Client: A leucine in a loop stands out among the charged residues of our site on ThiS, a sulfur carrier protein from a Nitrososphaeria archaeon.

The target reads: MTKVRTKYLAAMREFTEKPGEEIELPENATITTYIEEILKRYPEAKKYLLSNDGKLRDGINVAVNGDVVPRSRYEQTLLRDGDEVVIIPPIAGG

Our starting nanobody, numbered sequentially rather than by an antibody scheme, reads: QVQLQESGGGLVQAGGSLRLSCAASGSISSKATRGWYRQAPGKQREFVAISYGGIRIYAGSVKGRFTISRDNAKNTVYLQMNSLEPEDTAVYYCNVFQDFEDYWGQGTQVTVSA

Co-folded model of the target and the binder:
Amino acid sequence: MTKVRTKYLAAMREFTEKPGEEIELPENATITTYIEEILKRYPEAKKYLLSNDGKLRDGINVAVNGDVVPRSRYEQTLLRDGDEVVIIPPIAGG
Amino acid sequence: QVQLQESGGGLVQAGGSLRLSCAASGSISSKATRGWYRQAPGKQREFVAISYGGIRIYAGSVKGRFTISRDNAKNTVYLQMNSLEPEDTAVYYCNVFQDFEDYWGQGTQVTVSA
């Protein structure tokens, strides 16, 4: 099992009712694995995170250890014990 | 152990500006989440602005009007509030989250008159 740390920003804090937590993921977990686990734990976040076709909404990003990861890399980006993985809500006006 | 103290609240006319400050005692990690929340009478507390590393996130109702910033030398986080509206009236709370510990200030009242 791989243990990652997460923080819940903005609306995510409301859906989860907590500021953050440690999440256990399977071995060889990726950013995609993390997103799937979040949605499993907090189904209320589905409409916020996913478009109708089941893909992550444009404007939602994921940061690993403070670095925003390009969406094309989510299925290949392996997570390690102690990584901090954070869903970043849309940053309009940027 | 972190203690937070807000200041800068008060009464202001619509269209005016205020700058809130949140002074922290104790050590705050560079990885900490810093934020401002507000609660109007009879409503649930809502997020206003969050700083996480170089990333700034704002509630839609305040975007373009409010700016979160920080001064690491003073261990202080700020909220610049411009173009204030009566709907911004609330108690504003400073928040720091680090190492699975959630810290809150006492709050400062902001009242915006028409």

Consultant: That is the target's Leu9, beside the binder's CDR2. Every structure and outcome here is computed, not measured.

Client: The binder's Ala32, in CDR1, grazes the target's Lys7. Could Ala32Trp give a tighter hold?

Consultant: No, a far looser predicted hold. No convincing pose emerges, perhaps because the indole lacks room.

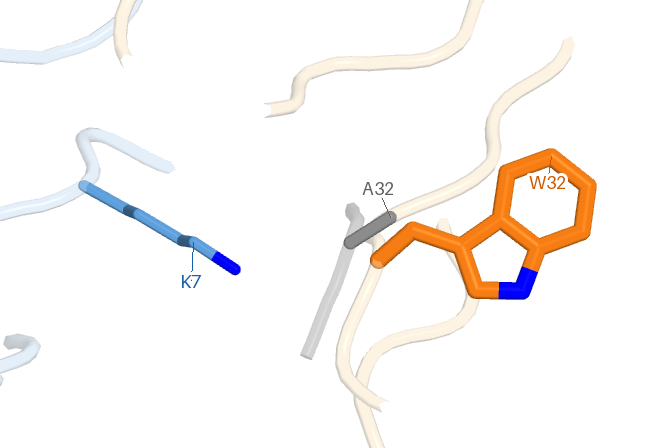
Ala32Trp near Lys7, with the old side chain gray, the new one orange and target residues blue. Dashes in these pictures mark polar contacts in a single prediction; some don't hold up in repeat predictions, and the text doesn't count them.

Client: Our Tyr52, in CDR2, lies against the target's Leu9, Glu84, Val86 and Ile88, hydrogen-bonding to Glu84. How does Tyr52Arg change affinity?

Consultant: The prediction falls sharply, with no reliable pose. Arginine might pair with Glu84, but its charge likely suits the greasy neighbors poorly.

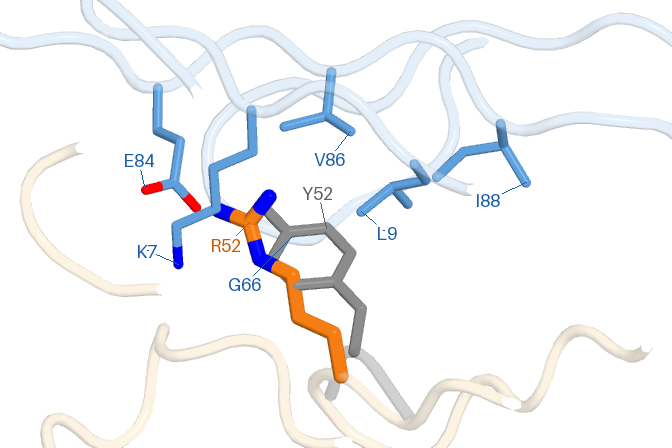
Tyr52Arg overlaid on the earlier pose, near Leu9, Glu84, Val86 and Ile88.

Client: Our Lys31, in CDR1, makes a backbone hydrogen bond to the target's Lys7. Would Lys31Arg improve our hit?

Consultant: Yes, a predicted improvement, making this the current lead. Arg31 keeps that bond, rests on Asn65, hydrogen-bonds to its backbone and forms a salt bridge with Glu84. The broad guanidinium probably bridges both partners. Elsewhere, our Thr33 gains Leu9 and our Trp104 leaves Arg13.

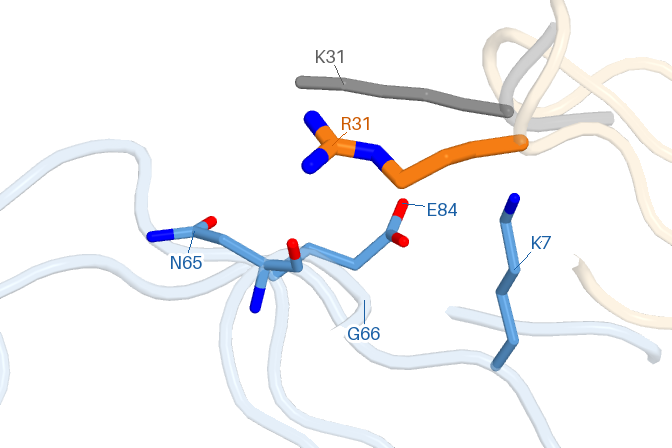
Lys31Arg with Lys7, Asn65 and Glu84.

Client: Our Thr33 touches Leu9, Gly54 has no lasting contact, and CDR3's Phe100 meets the target's Arg5 and Glu21. Could Thr33Val, Gly54Lys and Phe100Leu tighten the hold?

Consultant: Yes, the modelled hold is tighter, and all three join the current lead. Val33 adds Lys7, Leu100 adds Glu22, and Lys54 stays unengaged. Better nonpolar packing may explain it, though no single edit can be credited.

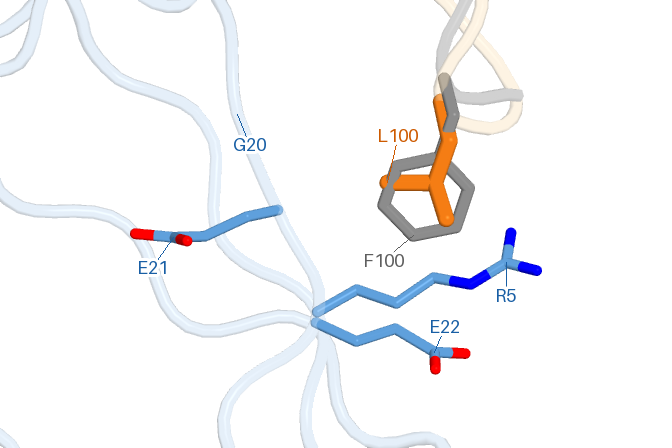
Phe100Leu with Arg5, Glu21 and Glu22.

Client: Our Phe97, in CDR3, covers the target's Lys7, Pro19 and Gly20, while Tyr52 occupies the Leu9 patch. How does Tyr52Arg with Phe97Tyr change affinity?

Consultant: It probably lowers it greatly, leaving no dependable pose. Tyr52Arg did that alone, so we learn little about Tyr97.

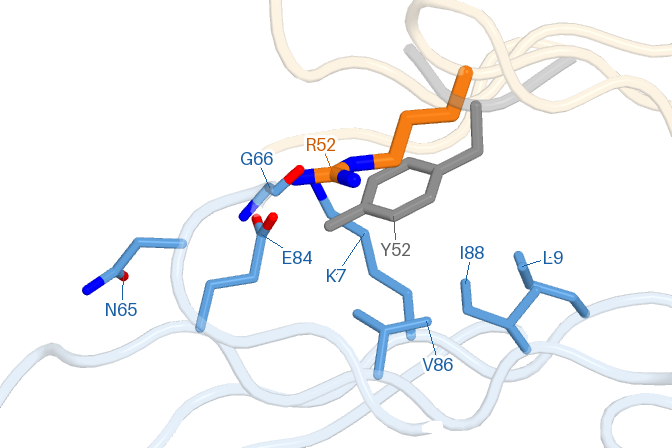
Tyr52Arg overlaid on the earlier pose, near Leu9, Glu84 and Val86.

Client: Would Tyr52Asn, replacing the ring that spans Leu9, Val86 and Ile88, improve on the current lead?

Consultant: No, a major predicted setback, without a settled pose. Asparagine seems too short and polar to cover those residues.

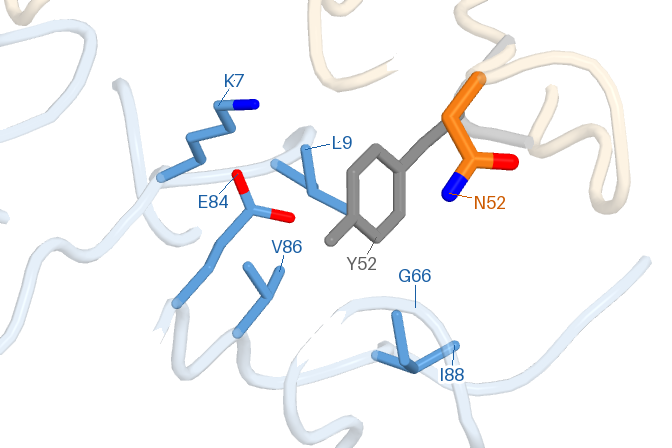
Tyr52Asn overlaid on the earlier pose, near Leu9, Val86 and Ile88.

Client: Our Tyr52 bonds to Glu84, Asp99 pairs with Arg5, and Leu100 touches Arg5, Glu21 and Glu22. Could Tyr52Phe, Asp99Ser and Leu100Val tighten the hold?

Consultant: No, it is computed to be much looser. Phe52 retains only Val86, while Ser99 and Val100 disengage. Losing the hydroxyl, the charge and some reach could each contribute.

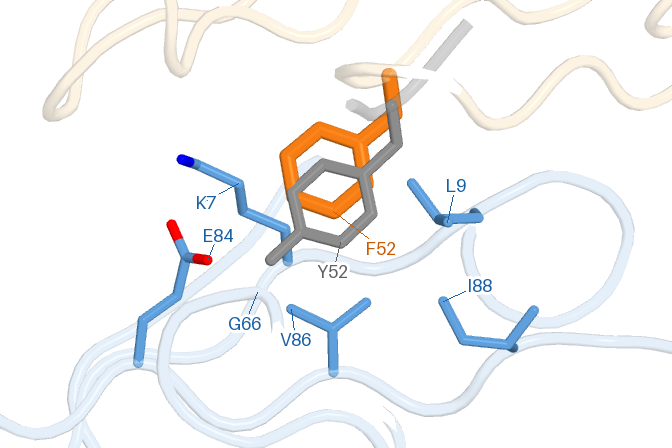
Tyr52Phe with Leu9, Glu84, Val86 and Ile88.

Client: Our Arg31 and Tyr52 share Glu84, and Phe97 rests on Pro19. How does combining Arg31Lys, Tyr52His and Phe97Met change affinity?

Consultant: Expected affinity drops steeply, and no credible pose appears. Arg31Lys undoes an earlier gain, but the blame cannot be divided.

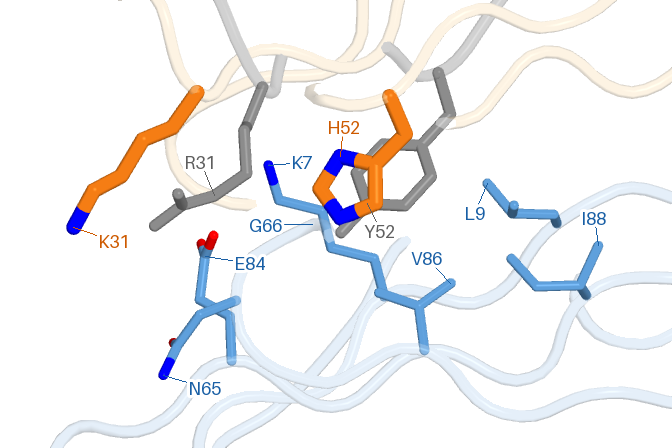
Tyr52His and Arg31Lys with Leu9, Asn65 and Glu84.

Client: In CDR2, our Ile55 contacts the target's Ile88 and Ile91, and Arg56 brushes Ile91. Would Ile55Asn with Arg56Met be an improvement?

Consultant: No, a predicted setback. Both positions keep their contacts and Arg31 adds packing against Glu84, so the contacts don't explain it. An amide may suit two isoleucines poorly.

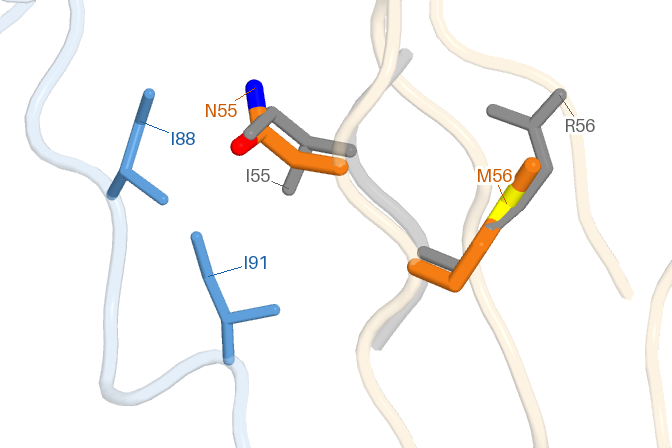
Ile55Asn and Arg56Met with Ile88 and Ile91.

Client: Could Tyr52Trp, enlarging the ring between Leu9 and Glu84, give a tighter hold?

Consultant: No, a looser one in the model. Trp52 keeps the hydrophobic contacts and adds the target's Ala63, but the Glu84 bond goes, as does Asp99's bridge to Arg5. Extra surface apparently cannot replace them.

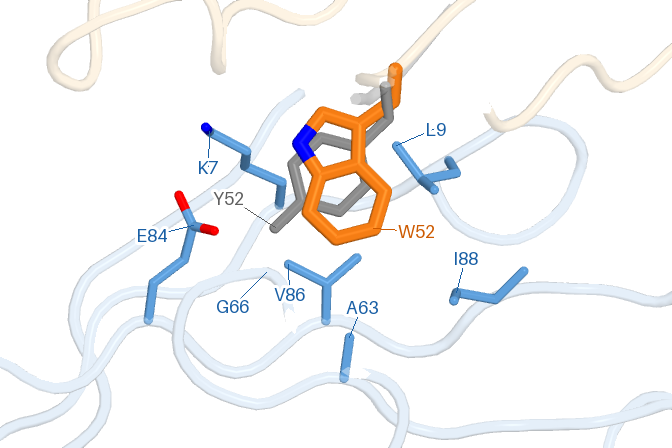
Tyr52Trp with Leu9, Ala63, Glu84, Val86 and Ile88.

Client: Our Ile55 sits on Ile88 and Ile91, while Tyr58 makes no regular contact. How does Ile55Leu with Tyr58Phe change affinity?

Consultant: It probably lowers it a great deal. Leu55 misses Ile91, Phe58 stays unengaged, and our Leu100 loses Arg5. Branching may matter at 55, though neither edit is isolated.

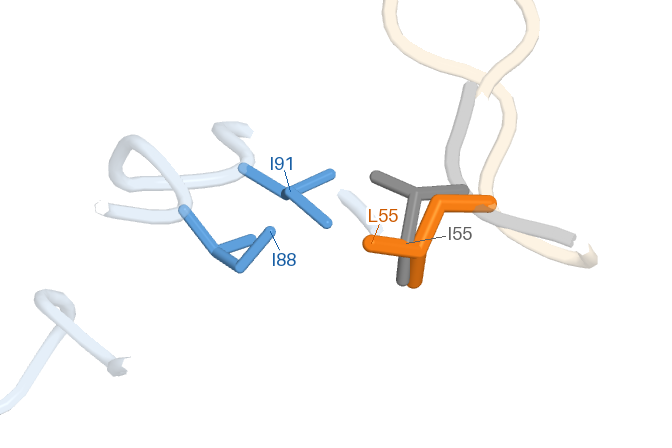
Ile55Leu with Ile88 and Ile91.

Client: Would Tyr52Leu, an aliphatic replacement against Leu9, Val86 and Ile88, improve our hit?

Consultant: No, it is predicted to be a step back. Leu52 reaches only Val86 and cannot bond to Glu84, suggesting that hydrophobicity alone is insufficient.

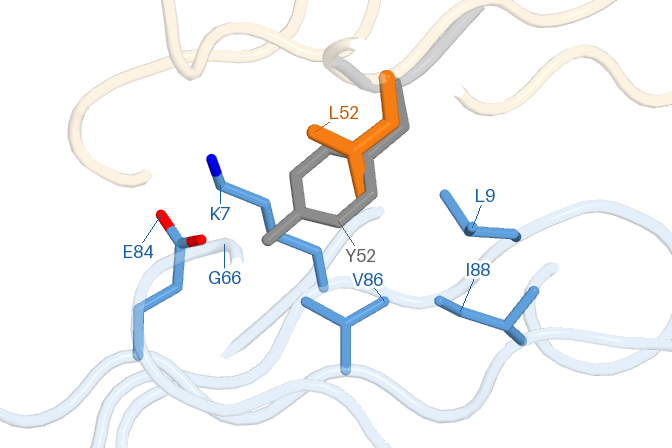
Tyr52Leu with Leu9, Glu84, Val86 and Ile88.

Client: Our Arg31 engages Lys7, Asn65 and Glu84, and Leu100 lies by Arg5, Glu21 and Glu22. Could Arg31Thr with Leu100Arg tighten the hold?

Consultant: No, the predicted hold loosens. Thr31 keeps only the backbone bond to Lys7. Arg100 forms a salt bridge with Glu22 but leaves the other two, and Asp99 loses Arg5. One new ion pair seemingly cannot repay those losses.

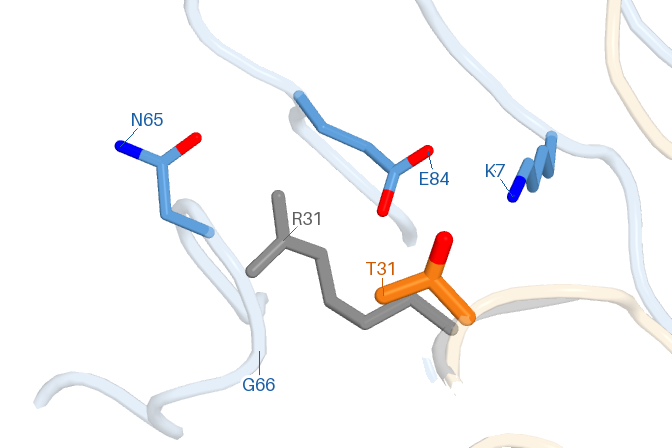
Arg31Thr with Lys7, Asn65 and Glu84.

Client: How does Leu100Ile change affinity, given the leucine's contacts with Arg5, Glu21 and Glu22?

Consultant: It probably lowers it. Ile100 keeps no consistent contact, perhaps because branching next to the backbone directs its bulk away from the strands.

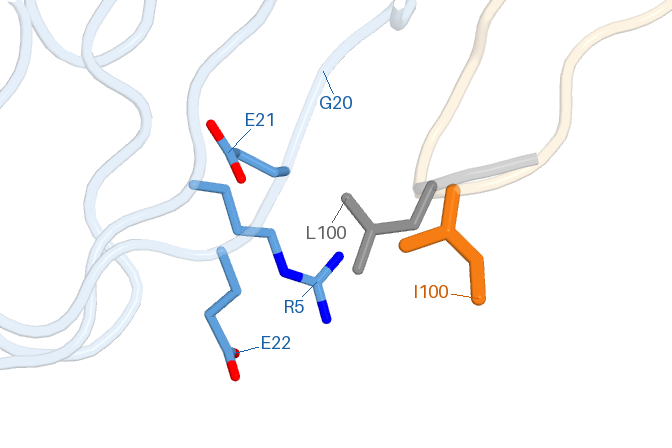
Leu100Ile with Arg5, Glu21 and Glu22.

Client: Would Phe97Gly, removing the ring over Lys7, Pro19 and Gly20, improve the design?

Consultant: No, a large computed setback. Gly97 only skims Lys7. Our Leu100 gains Gly20 but loses Arg5, and our Tyr52 and Ile57 both leave Leu9. The ring likely helps seat the whole binder.

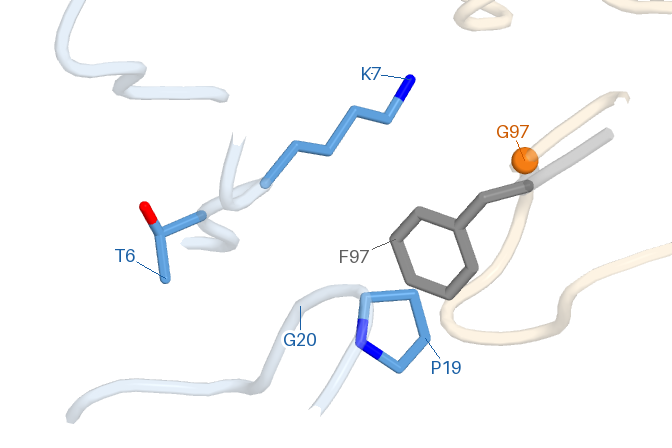
Phe97Gly with Lys7, Pro19 and Gly20.

Client: Could Tyr52Met, a flexible chain where the ring meets Leu9, Val86 and Ile88, tighten the hold?

Consultant: No, the prediction is far looser, with no trustworthy pose. Methionine lacks both ring and hydroxyl, though why it fares worse than leucine is unclear.

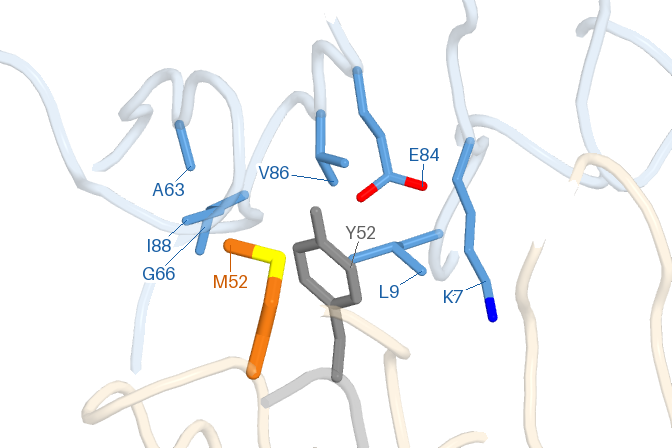
Tyr52Met overlaid on the earlier pose, near Leu9, Glu84, Val86 and Ile88.

Client: Our Asn95, in CDR3, hydrogen-bonds to Arg13 on the target's helix. How does Asn95Ser change affinity?

Consultant: It probably lowers it substantially. Ser95 hardly reaches Arg13, and Arg31 loses its bond to Asn65. Serine looks too short here.

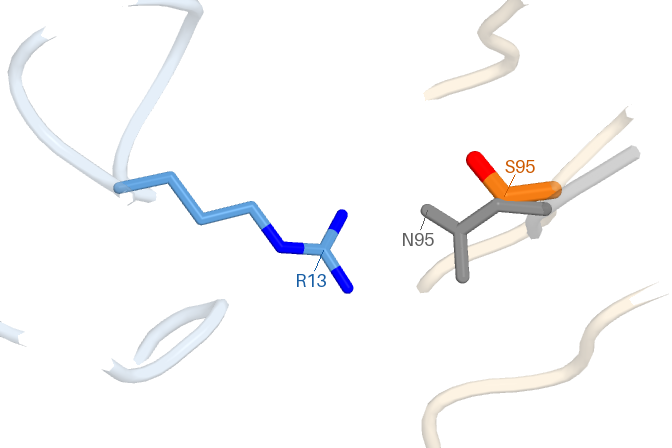
Asn95Ser with Arg13.

Client: With Asn95 bonded to Arg13 and Phe97 on Lys7, Pro19 and Gly20, would Asn95Asp plus Phe97Tyr improve our hit?

Consultant: Yes, a predicted improvement, and both enter the current lead. Asp95 forms a salt bridge with Arg13, Tyr97 preserves the ring's contacts, and Arg31 adds packing on Glu84. Adding charge at the same length plausibly helps, but neither edit appears alone.

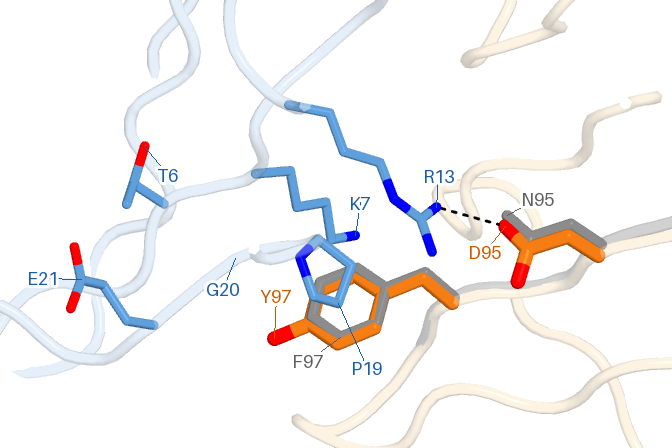
Phe97Tyr and Asn95Asp with Lys7, Arg13, Pro19 and Gly20.

Client: Could Leu100Val, shortening the side chain against Arg5, Glu21 and Glu22, tighten the hold?

Consultant: No, a looser modelled hold. Val100 merely brushes Arg5. Like isoleucine, it branches early and probably falls short.

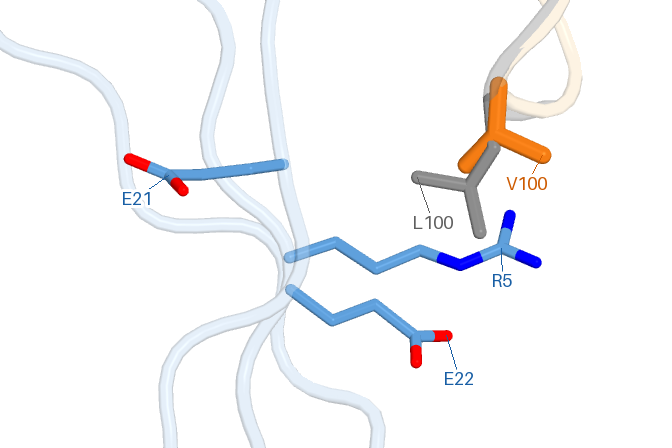
Leu100Val with Arg5, Glu21 and Glu22.

Client: Which design comes out best overall?

Consultant: The one carrying Lys31Arg, Thr33Val, Gly54Lys, Asn95Asp, Phe97Tyr and Phe100Leu. It is predicted to bind far better than the start, with a confidently modelled interface.

Its sequence is: QVQLQESGGGLVQAGGSLRLSCAASGSISSRAVRGWYRQAPGKQREFVAISYGKIRIYAGSVKGRFTISRDNAKNTVYLQMNSLEPEDTAVYYCDVYQDLEDYWGQGTQVTVSA

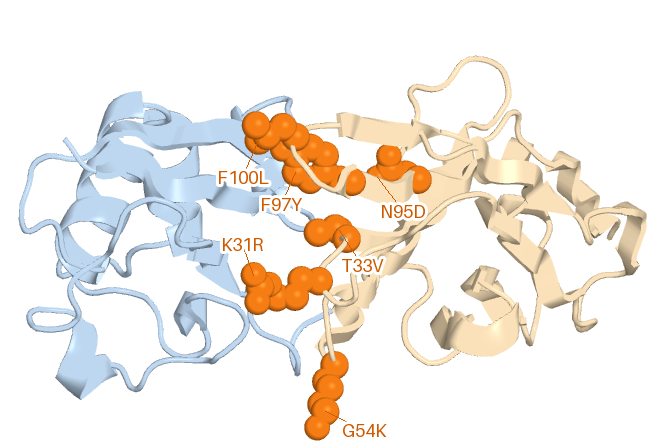
The final complex, with the target pale blue, the binder pale orange and changed side chains as orange spheres.

Client: What does this target want from a binder?

Consultant: The predictions favor nonpolar cover around its Leu9 and Ile88, with matched charges nearby. The binder's Tyr52 offers both a ring for that patch and a hydroxyl for Glu84, supported by Val33, Ile50, Ile55 and Ile57. Arginine at binder position 31 reaches Asn65 and Glu84. In CDR3, they favor aspartates at 95 and 102 facing the target's Arg13, another at 99 facing Arg5, an aromatic ring at 97 over Pro19, and leucine at 100.

They argue against replacing Tyr52, putting tryptophan at 32, shrinking 95 or 97, and placing isoleucine or valine at 100. Changing Ile55 also looks unpromising, though it changes only alongside other edits.